# Mutations in a Minibinder Against a Sulfotransferase Family Protein

The target is a sulfotransferase family protein.

Target sequence: MTQHDGKIFGIGFYKTGTTTLYDALRILGYHTVNGDKLGSYPGADDGATLLRRIQAGDYRLPTFDMFEAFTDNPYFSIWRQIYDQFPDARYILTVRDERRWIDSCEKFFRNRRMRPMREWMFGEHANPASSPEARQAWLDAYRAHNAAVRAFFAARGAQYFELDPTTEGSWDRLCTFLGAPLPDLPWPHANPTRRDQPWRPAWRRLKRGLGLERRDPGDRDEE

Starting binder sequence: MTREEFRKLQDRILEIAREVAKSESQAQKIADLGSEAVSKWMKAGMSAEEALEKFKRKLLEVFGQ

In silico complex, binder last:
């Protein structure tokens, strides 16, 4: 019988469906943080502060005391240091078909504002669409990350789960791993259709009314 | 604030979002904006109760009663 400590770490690389996993875990009732939203919660570090902590060897992130589940960067970048702190947690590696993955990365990051963690990881190659060398650097990093995670958890299978969130049956597989009841809601989409976002004009009014309008494309919520 | 107070605050934000949302997916996206706004207002000195009421008021201004 598998035992866990109540924390869940999504340690899949960028663009492997980390937002989909975030949404799914919240539907299941877990208080979940996505790295894209760091700085939006009381006590959470922004990206620059987070990078300074990591560079100084301080992996005790305030969000560990605030949330039950974690997705996206930095949580995938520091997964080994996370394991050292939470060896009884459950770990989910999100993956995708490699070609679809790199194509998604090029599309997503082509015009995005540079973020400290991405710049630190890739330096001059931080835009995967900028050159064939940048594309290859991203492919190499993706392969190395997945290989390292798989090798590490090979002897730890009860607490490890690999998920392609774009495949059928993702609710069933995730809920089986977590021991959670299957929800009466559809599996979340990474890129909702226009039909799924009929509130777009109200959304912009809401963001304005809350004082949350953004100036850069990289700061925008999903619209 | 304590861990339990934080969790209670996030639960309250989601409950408020659900009152106007047409789906759970929409409720969660509204709650994400609510958490950001509430955090900003509390950092500026507003109590949690005042911030929740302001969030609810702004939400009703957009989505109506």
């Amino acid at each position: 019988m598998t035992q866990h400590d109540g924390k869940i770490f999504g340690i899949g690389f960028y663009k492997t469906g980390t937002t989909t996993l975030y949404d799914a875990l919240r539907i299941l009732g877990y208080h979940t943080v996505n790295g894209d939203k760091l700085g939006s919660y009381p006590g959470a570090d922004d990206g620059a502060t987070l990078l300074r902590r990591i560079q100084a060897g301080d992996y005790r992130l305030p969000t560990f005391d605030m949330f039950e589940a974690f997705t996206d960067n930095p949580y995938f970048s520091i997964w080994r240091q996370i394991y050292d702190q939470f060896p009884d947690a459950r770990y989910i590696l999100t993956v995708r078909d490699e070609r679809r993955w790199i194509d998604s990365c090029e599309k997503f990051f082509r015009n995005r504002r540079m973020r400290p963690m991405r710049e630190w990881m890739f330096g001059e190659h931080a835009n995967p669409a900028s050159s064939p060398e940048a594309r290859q650097a991203w492919l190499d990093a993706y392969r190395a990350h997945n290989a390292a995670v798989r090798a590490f958890f090979a002897a730890r299978g009860a607490q490890y789960f690999e998920l392609d969130p774009t495949t059928e049956g993702s609710w069933d597989r995730l809920c089986t791993f977590l021991g959670a009841p299957l929800p009466d809601l559809p599996w979340p989409h990474a890129n909702p259709t226009r039909r799924d976002q009929p509130w777009r004009p109200a959304w912009r009014r809401l963001k304005r009314g809350l004082g949350l309008e953004r100036r850069d494309p990289g700061d925008r919520d999903e619209e | 604030m304590t861990r339990e107070e934080f969790r209670k605050l996030q639960d309250r934000i989601l409950e408020i979002a659900r009152e106007v949302a047409k789906s759970e997916s929409q409720a969660q996206k509204i709650a994400d904006l609510g958490s950001e706004a509430v955090s900003k207002w509390m950092k500026a000195g507003m109590s949690a109760e005042e911030a929740l009421e302001k969030f609810k008021r702004k939400l009703l201004e957009v989505f109506g009663q």

Both the structures and the outcomes described here were computed by a prediction model, not measured, and may not reflect real binding.

Trial 1. The mutation I30T/S35A/A37R, on the binder's helix 2, was made in the starting design, which was the first running best. It ranked far worse, so the starting design was kept. Before the change, I30 lay against the target's L206, S35 against Y41 and A37 against L210. The model could not place the variant with confidence, so no new contacts can be read. A long, charged arginine may fit poorly where a small alanine met L210, but the trial cannot separate the three changes.

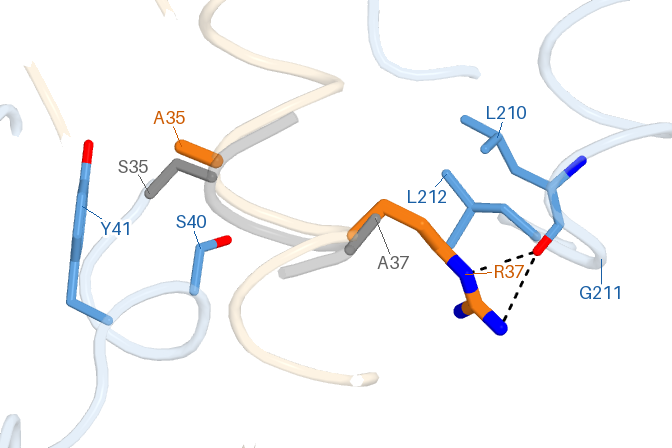
Binder mutations S35A and A37R near target residues S40, Y41, L210, G211 and L212, with the old side chains gray, the new ones orange and the target blue. Here and below, any dashes link polar atoms that lie close in one sampled model; some don't hold up in repeat predictions, and the text doesn't count them.

Trial 2. L33A/S35D/K43L, also on helix 2, ranked about the same as the running best and was not carried forward. L33 had touched the target's W203, L206, K207 and L212; A33 kept only W203. D35 formed a salt bridge with R26, and L43 reached Y41, P42, M66 and F67. The binder also shifted, and F6 gave up Y41, M66 and F67. The new contacts may have offset the lost ones.

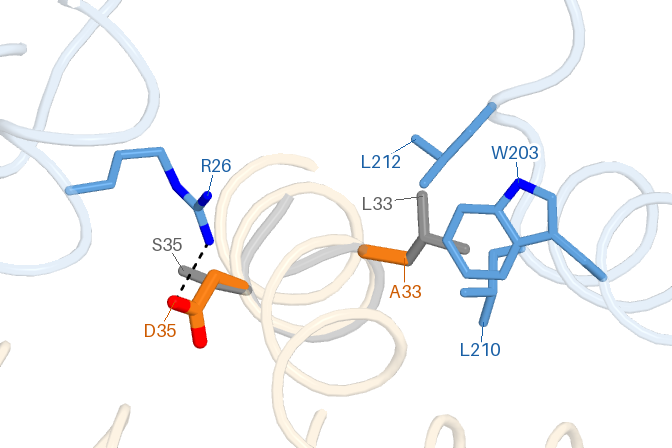
Binder mutations L33A and S35D near target residues R26, W203, L210 and L212, with the old binder laid onto the new pose.

Trial 3. K58I, on helix 3, was predicted to leave binding essentially unchanged, and the starting design remained the running best. Lysine and isoleucine both lay against the target's G209 and L210. The carbon chain of lysine probably already supplied much of the nonpolar contact that isoleucine offers.

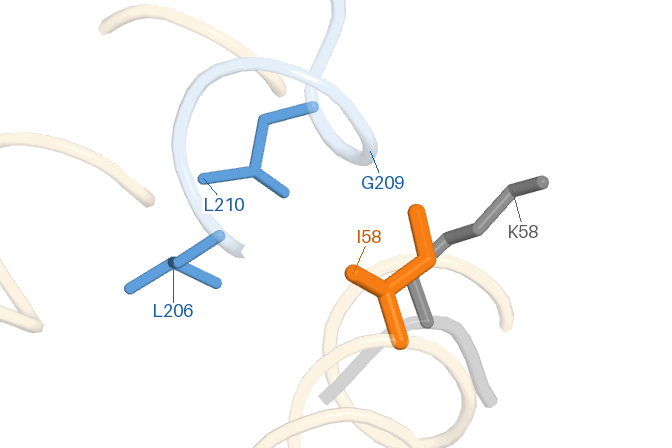
Binder mutation K58I beside target residues L206, G209 and L210.

Trial 4. F6K, on helix 1, was predicted to diminish binding, and the running best did not change. F6 had rested against the target's Y41, M66 and F67. K6 instead touched G29 and formed a salt bridge with E68, while the binder shifted and R7 lost its own salt bridge with E68. The likely reason is that the new charge pairing did not repay the loss of an aromatic side chain from a largely nonpolar patch.

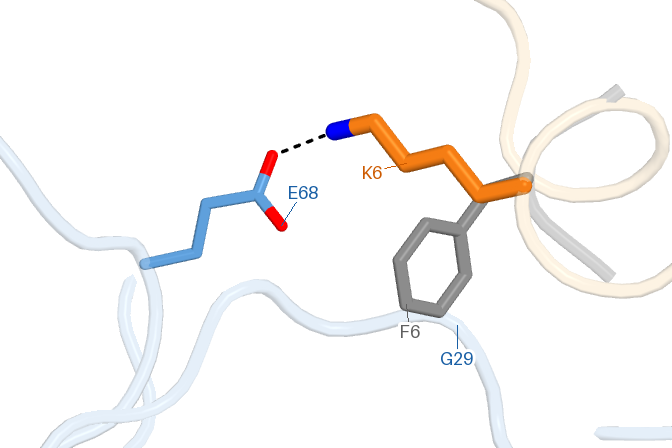
Binder mutation F6K near target residues G29 and E68, with the old binder laid onto the new pose.

Trial 5. E24K, near the start of helix 2, was predicted to destabilize the complex strongly, and it was not kept. E24 had lain against the target's I27 and L185. The mutation reversed the side chain's charge, and the model no longer placed the binder confidently. Neither of those neighbors is charged, so the contacts alone do not explain so large a loss.

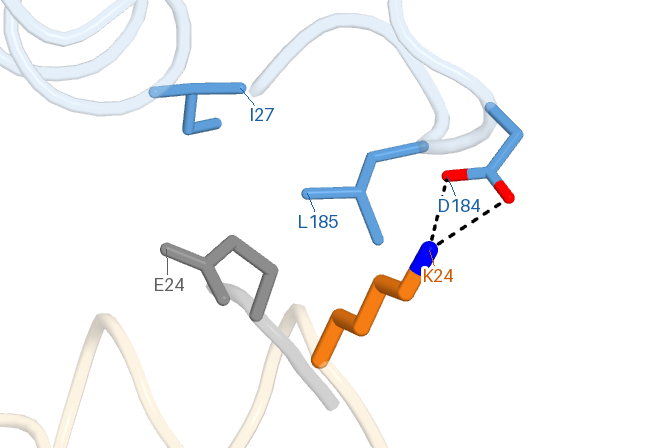
Binder mutation E24K near target residues I27, D184 and L185.

Trial 6. F6R returned to the helix 1 position tested in trial 4. It ranked far worse, and the starting design was still the running best. The phenylalanine's contacts with the target's Y41, M66 and F67 were again at stake, and this time no reliable placement emerged. As with lysine, a positively charged side chain is probably a poor substitute for an aromatic one among these neighbors.

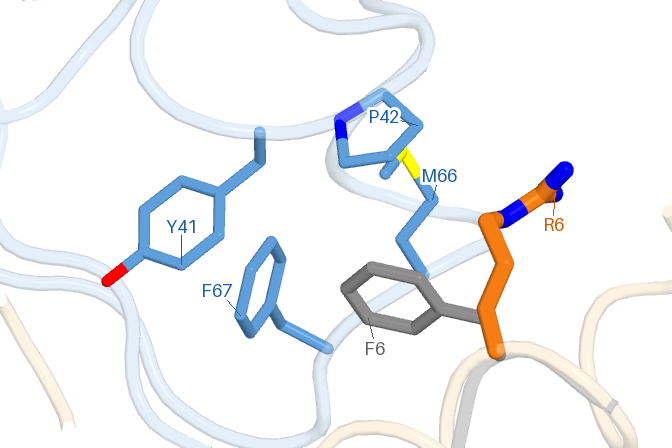
Binder mutation F6R near target residues Y41, P42, M66 and F67, with the variant laid onto the earlier design's pose.

Trial 7. Q26E, on helix 2, ranked about the same and was not adopted. Q26 had touched the target's W199, whereas E26 made no lasting contact with the target. That contact therefore seems to have contributed little to the predicted binding.

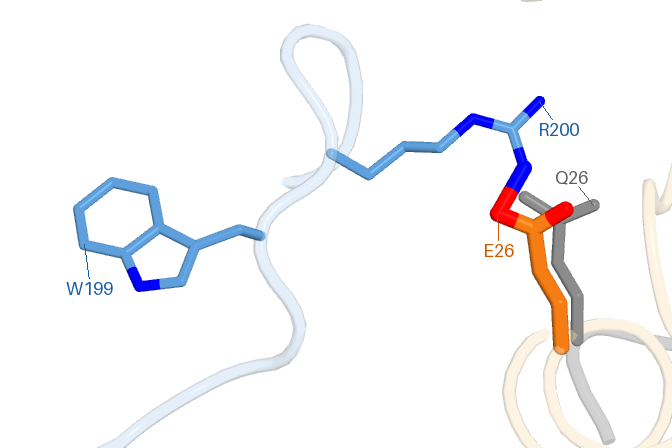
Binder mutation Q26E near target residues W199 and R200.

Trial 8. L33I, on helix 2, was predicted to weaken binding, so leucine stayed in the running best. I33 still met the target's W203, L206 and K207 but lost L212, while the binder's K29 gained a salt bridge with D23. Isoleucine is as greasy as leucine but branches differently, so shape is a more likely cause than polarity.

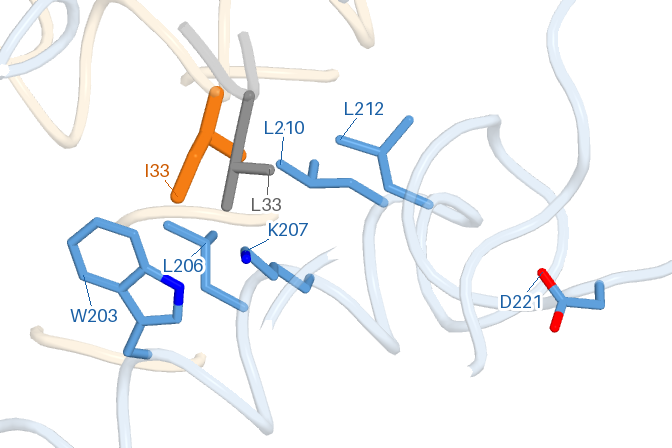
Binder mutation L33I near target residues W203, L206, K207, L210, L212 and D221.

Trial 9. Q28L, on helix 2, was predicted to boost binding by a large margin and became the new running best. Q28 had touched only the target's R26, while L28 reached D23, R26 and I27. The gain came even though D11 lost its hydrogen bond to H31. A nonpolar side chain probably suits I27 and the carbon portion of R26 better than a polar amide does.

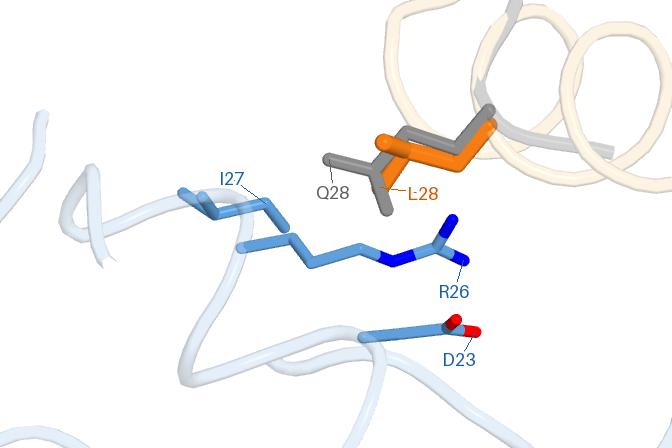
Binder mutation Q28L near target residues D23, R26 and I27.

Trial 10. S35D, made in the design carrying L28, ranked worse and was dropped. Both serine and aspartate made only slight contact with the target's S40 and Y41. Nearby, L33 gained L210, and the side chain of S39 gained a hydrogen bond to the backbone of S40. These contacts do not account for the drop.

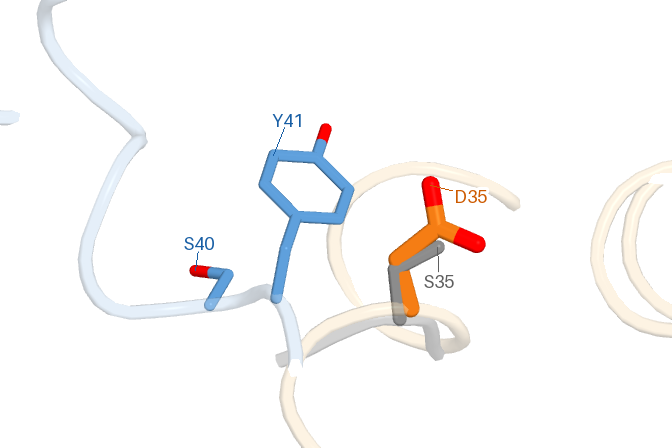
Binder mutation S35D near target residues S40 and Y41.

Trial 11. R7W/S25Q/K29R, one mutation on helix 1 and two on helix 2, ranked better, and all three were carried forward with L28. R7 had touched the target's H31 and paired with E68; W7 met H31 and F67, and its side chain hydrogen-bonded to the backbone of M66. S25 had made no lasting contact, but Q25 hydrogen-bonded to D23 and to the backbone of H189 and lay against P188. R29 kept K29's contact with W203 and added a salt bridge with D23. The larger side chains may simply have reached more of the target, but no single mutation can be credited.

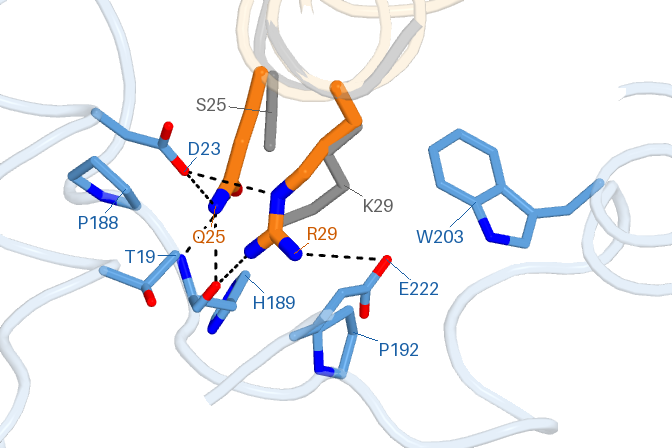
Binder mutations S25Q and K29R near target residues T19, D23, P188, H189, P192, W203 and E222.

Trial 12. D32G/L33S/K43V, on helix 2, was predicted to diminish binding, and the running best from trial 11 was kept. G32 lost D32's hydrogen bond to the target's Y22 and its salt bridge with R26. S33 kept only faint contact where L33 had met W203, L206, K207 and L212, while V43 gained P42. Losing leucine's nonpolar bulk may have hurt, but the trial does not isolate it.

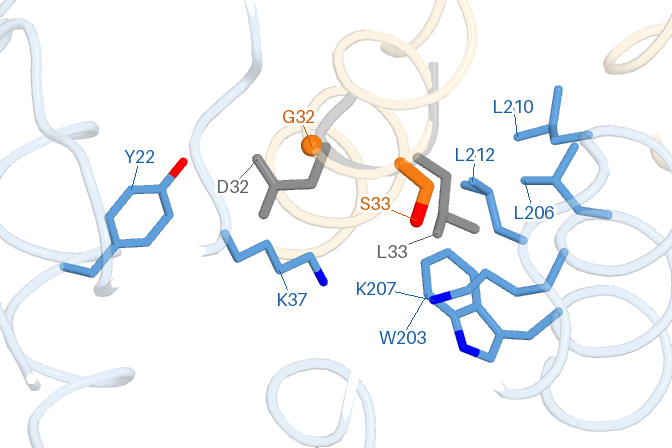
Binder mutations D32G and L33S near target residues Y22, K37, W203, L206, K207, L210 and L212.

Trial 13. D32E, a change of length but not of charge, ranked about the same and was not carried forward. E32 lost aspartate's contacts with the target's Y22, R26 and K37 and sat close to D23, which has the same charge. Since the ranking held, D32's polar contacts may matter less to the prediction than they appear to.

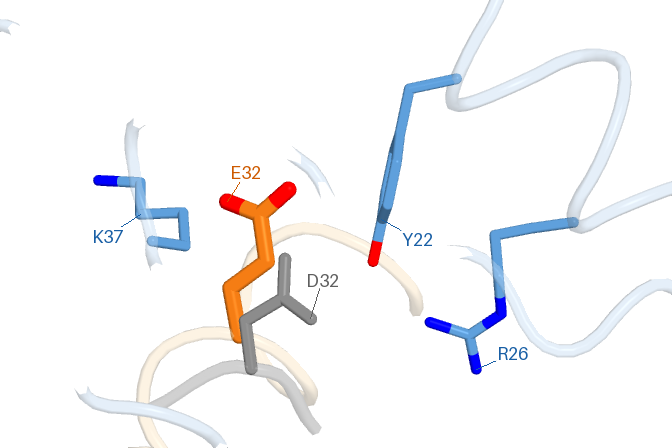
Binder mutation D32E near target residues Y22, R26 and K37.

Trial 14. L28F/K43S/F63R, spanning helices 2 and 3, left the predicted binding about level, so the running best stood. F28 touched the same target residues as L28: D23, R26 and I27. Position 43 made no lasting contact before or after, while R63 lost F63's contacts with W199 and A202. Phenylalanine, also nonpolar, may serve at position 28, though the other changes could mask its effect.

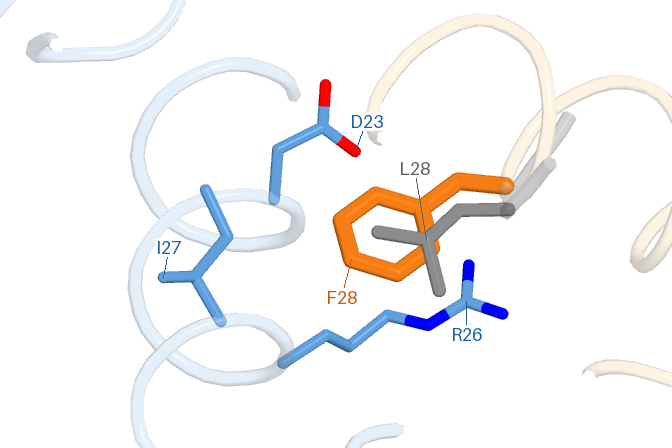
Binder mutation L28F near target residues D23, R26 and I27.

Trial 15. M42Q, on helix 2, produced no clear change in predicted binding and was not adopted. Neither side chain made lasting contact with the target, which fits the flat result.

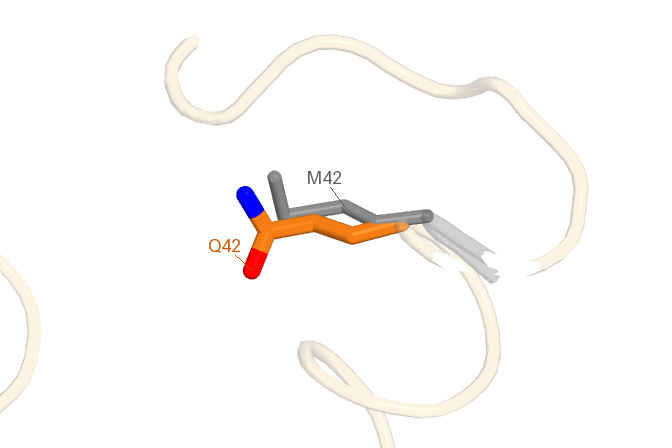
Binder mutation M42Q, with no target residue close enough to be drawn.

Trial 16. Q10S, on helix 1, was predicted to stabilize the complex and became the new running best, joining L28, W7, Q25 and R29. Q10 had made no lasting contact with the target, and S10 only grazed H31. So slight a contact does not explain the improvement.

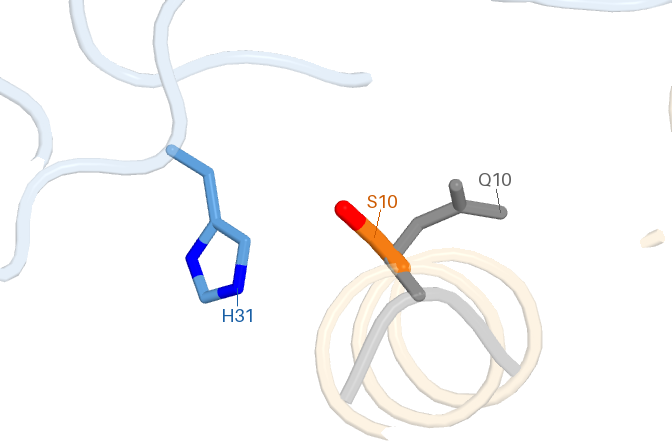
Binder mutation Q10S near target residue H31.

Trial 17. L33F, on helix 2, ranked about the same, and leucine was retained. F33 touched the same target residues as L33: W203, L206, K207 and L212. The larger aromatic side chain probably supplied similar nonpolar contact without adding a clear advantage.

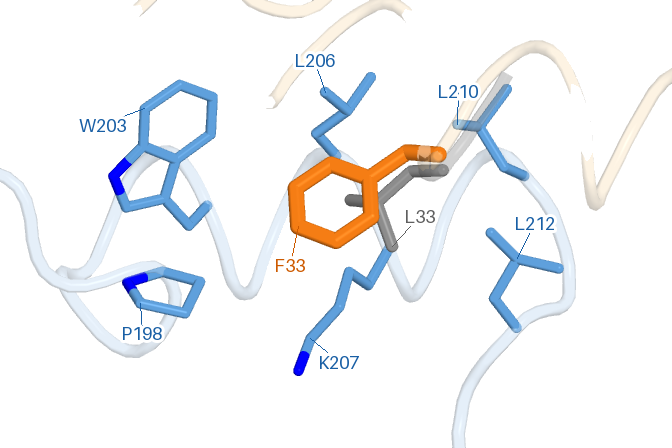
Binder mutation L33F near target residues P198, W203, L206, K207, L210 and L212.

The overall best was the design from trial 16, which carries R7W, Q10S, S25Q, Q28L and K29R and ranked far better than the starting design.

Final binder sequence: MTREEFWKLSDRILEIAREVAKSEQQALRIADLGSEAVSKWMKAGMSAEEALEKFKRKLLEVFGQ

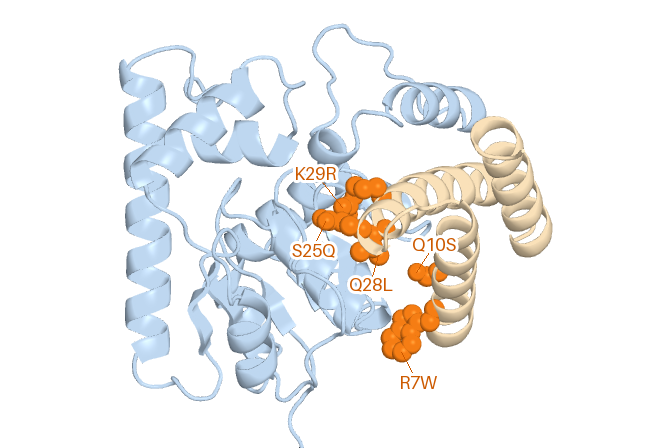
The whole final complex, with the target pale blue, the binder pale orange and the side chains that differ from the start shown as orange spheres.

For this target, the predictions favor a binder whose helices 1 and 2 present nonpolar side chains at a few key positions, with polar groups around them. Position 6 wants an aromatic residue against the target's Y41, M66 and F67; lysine and arginine there both ranked worse. Position 28 wants a nonpolar side chain beside R26 and I27, with leucine the clearest gain and phenylalanine a possible alternative. Position 33 favors leucine or phenylalanine against W203, L206, K207 and L212. Isoleucine alone ranked worse there, while alanine and serine were tried only in combinations, with mixed results.

Tryptophan at 7, glutamine at 25 and arginine at 29 are favored as a set, their separate shares unknown. Serine at 10 is also favored, for reasons the contacts do not show. Glutamate at 24 is best left alone, since lysine there was predicted to be very costly. Serine at 35 is the safer choice: aspartate alone ranked worse, though it held level within a combination. The joint change at 30, 35 and 37 is also best avoided, although its harmful part is unidentified. Positions 26, 32, 42 and 58 each tolerated the one single substitution tried, so they look like less pressing places to seek improvement.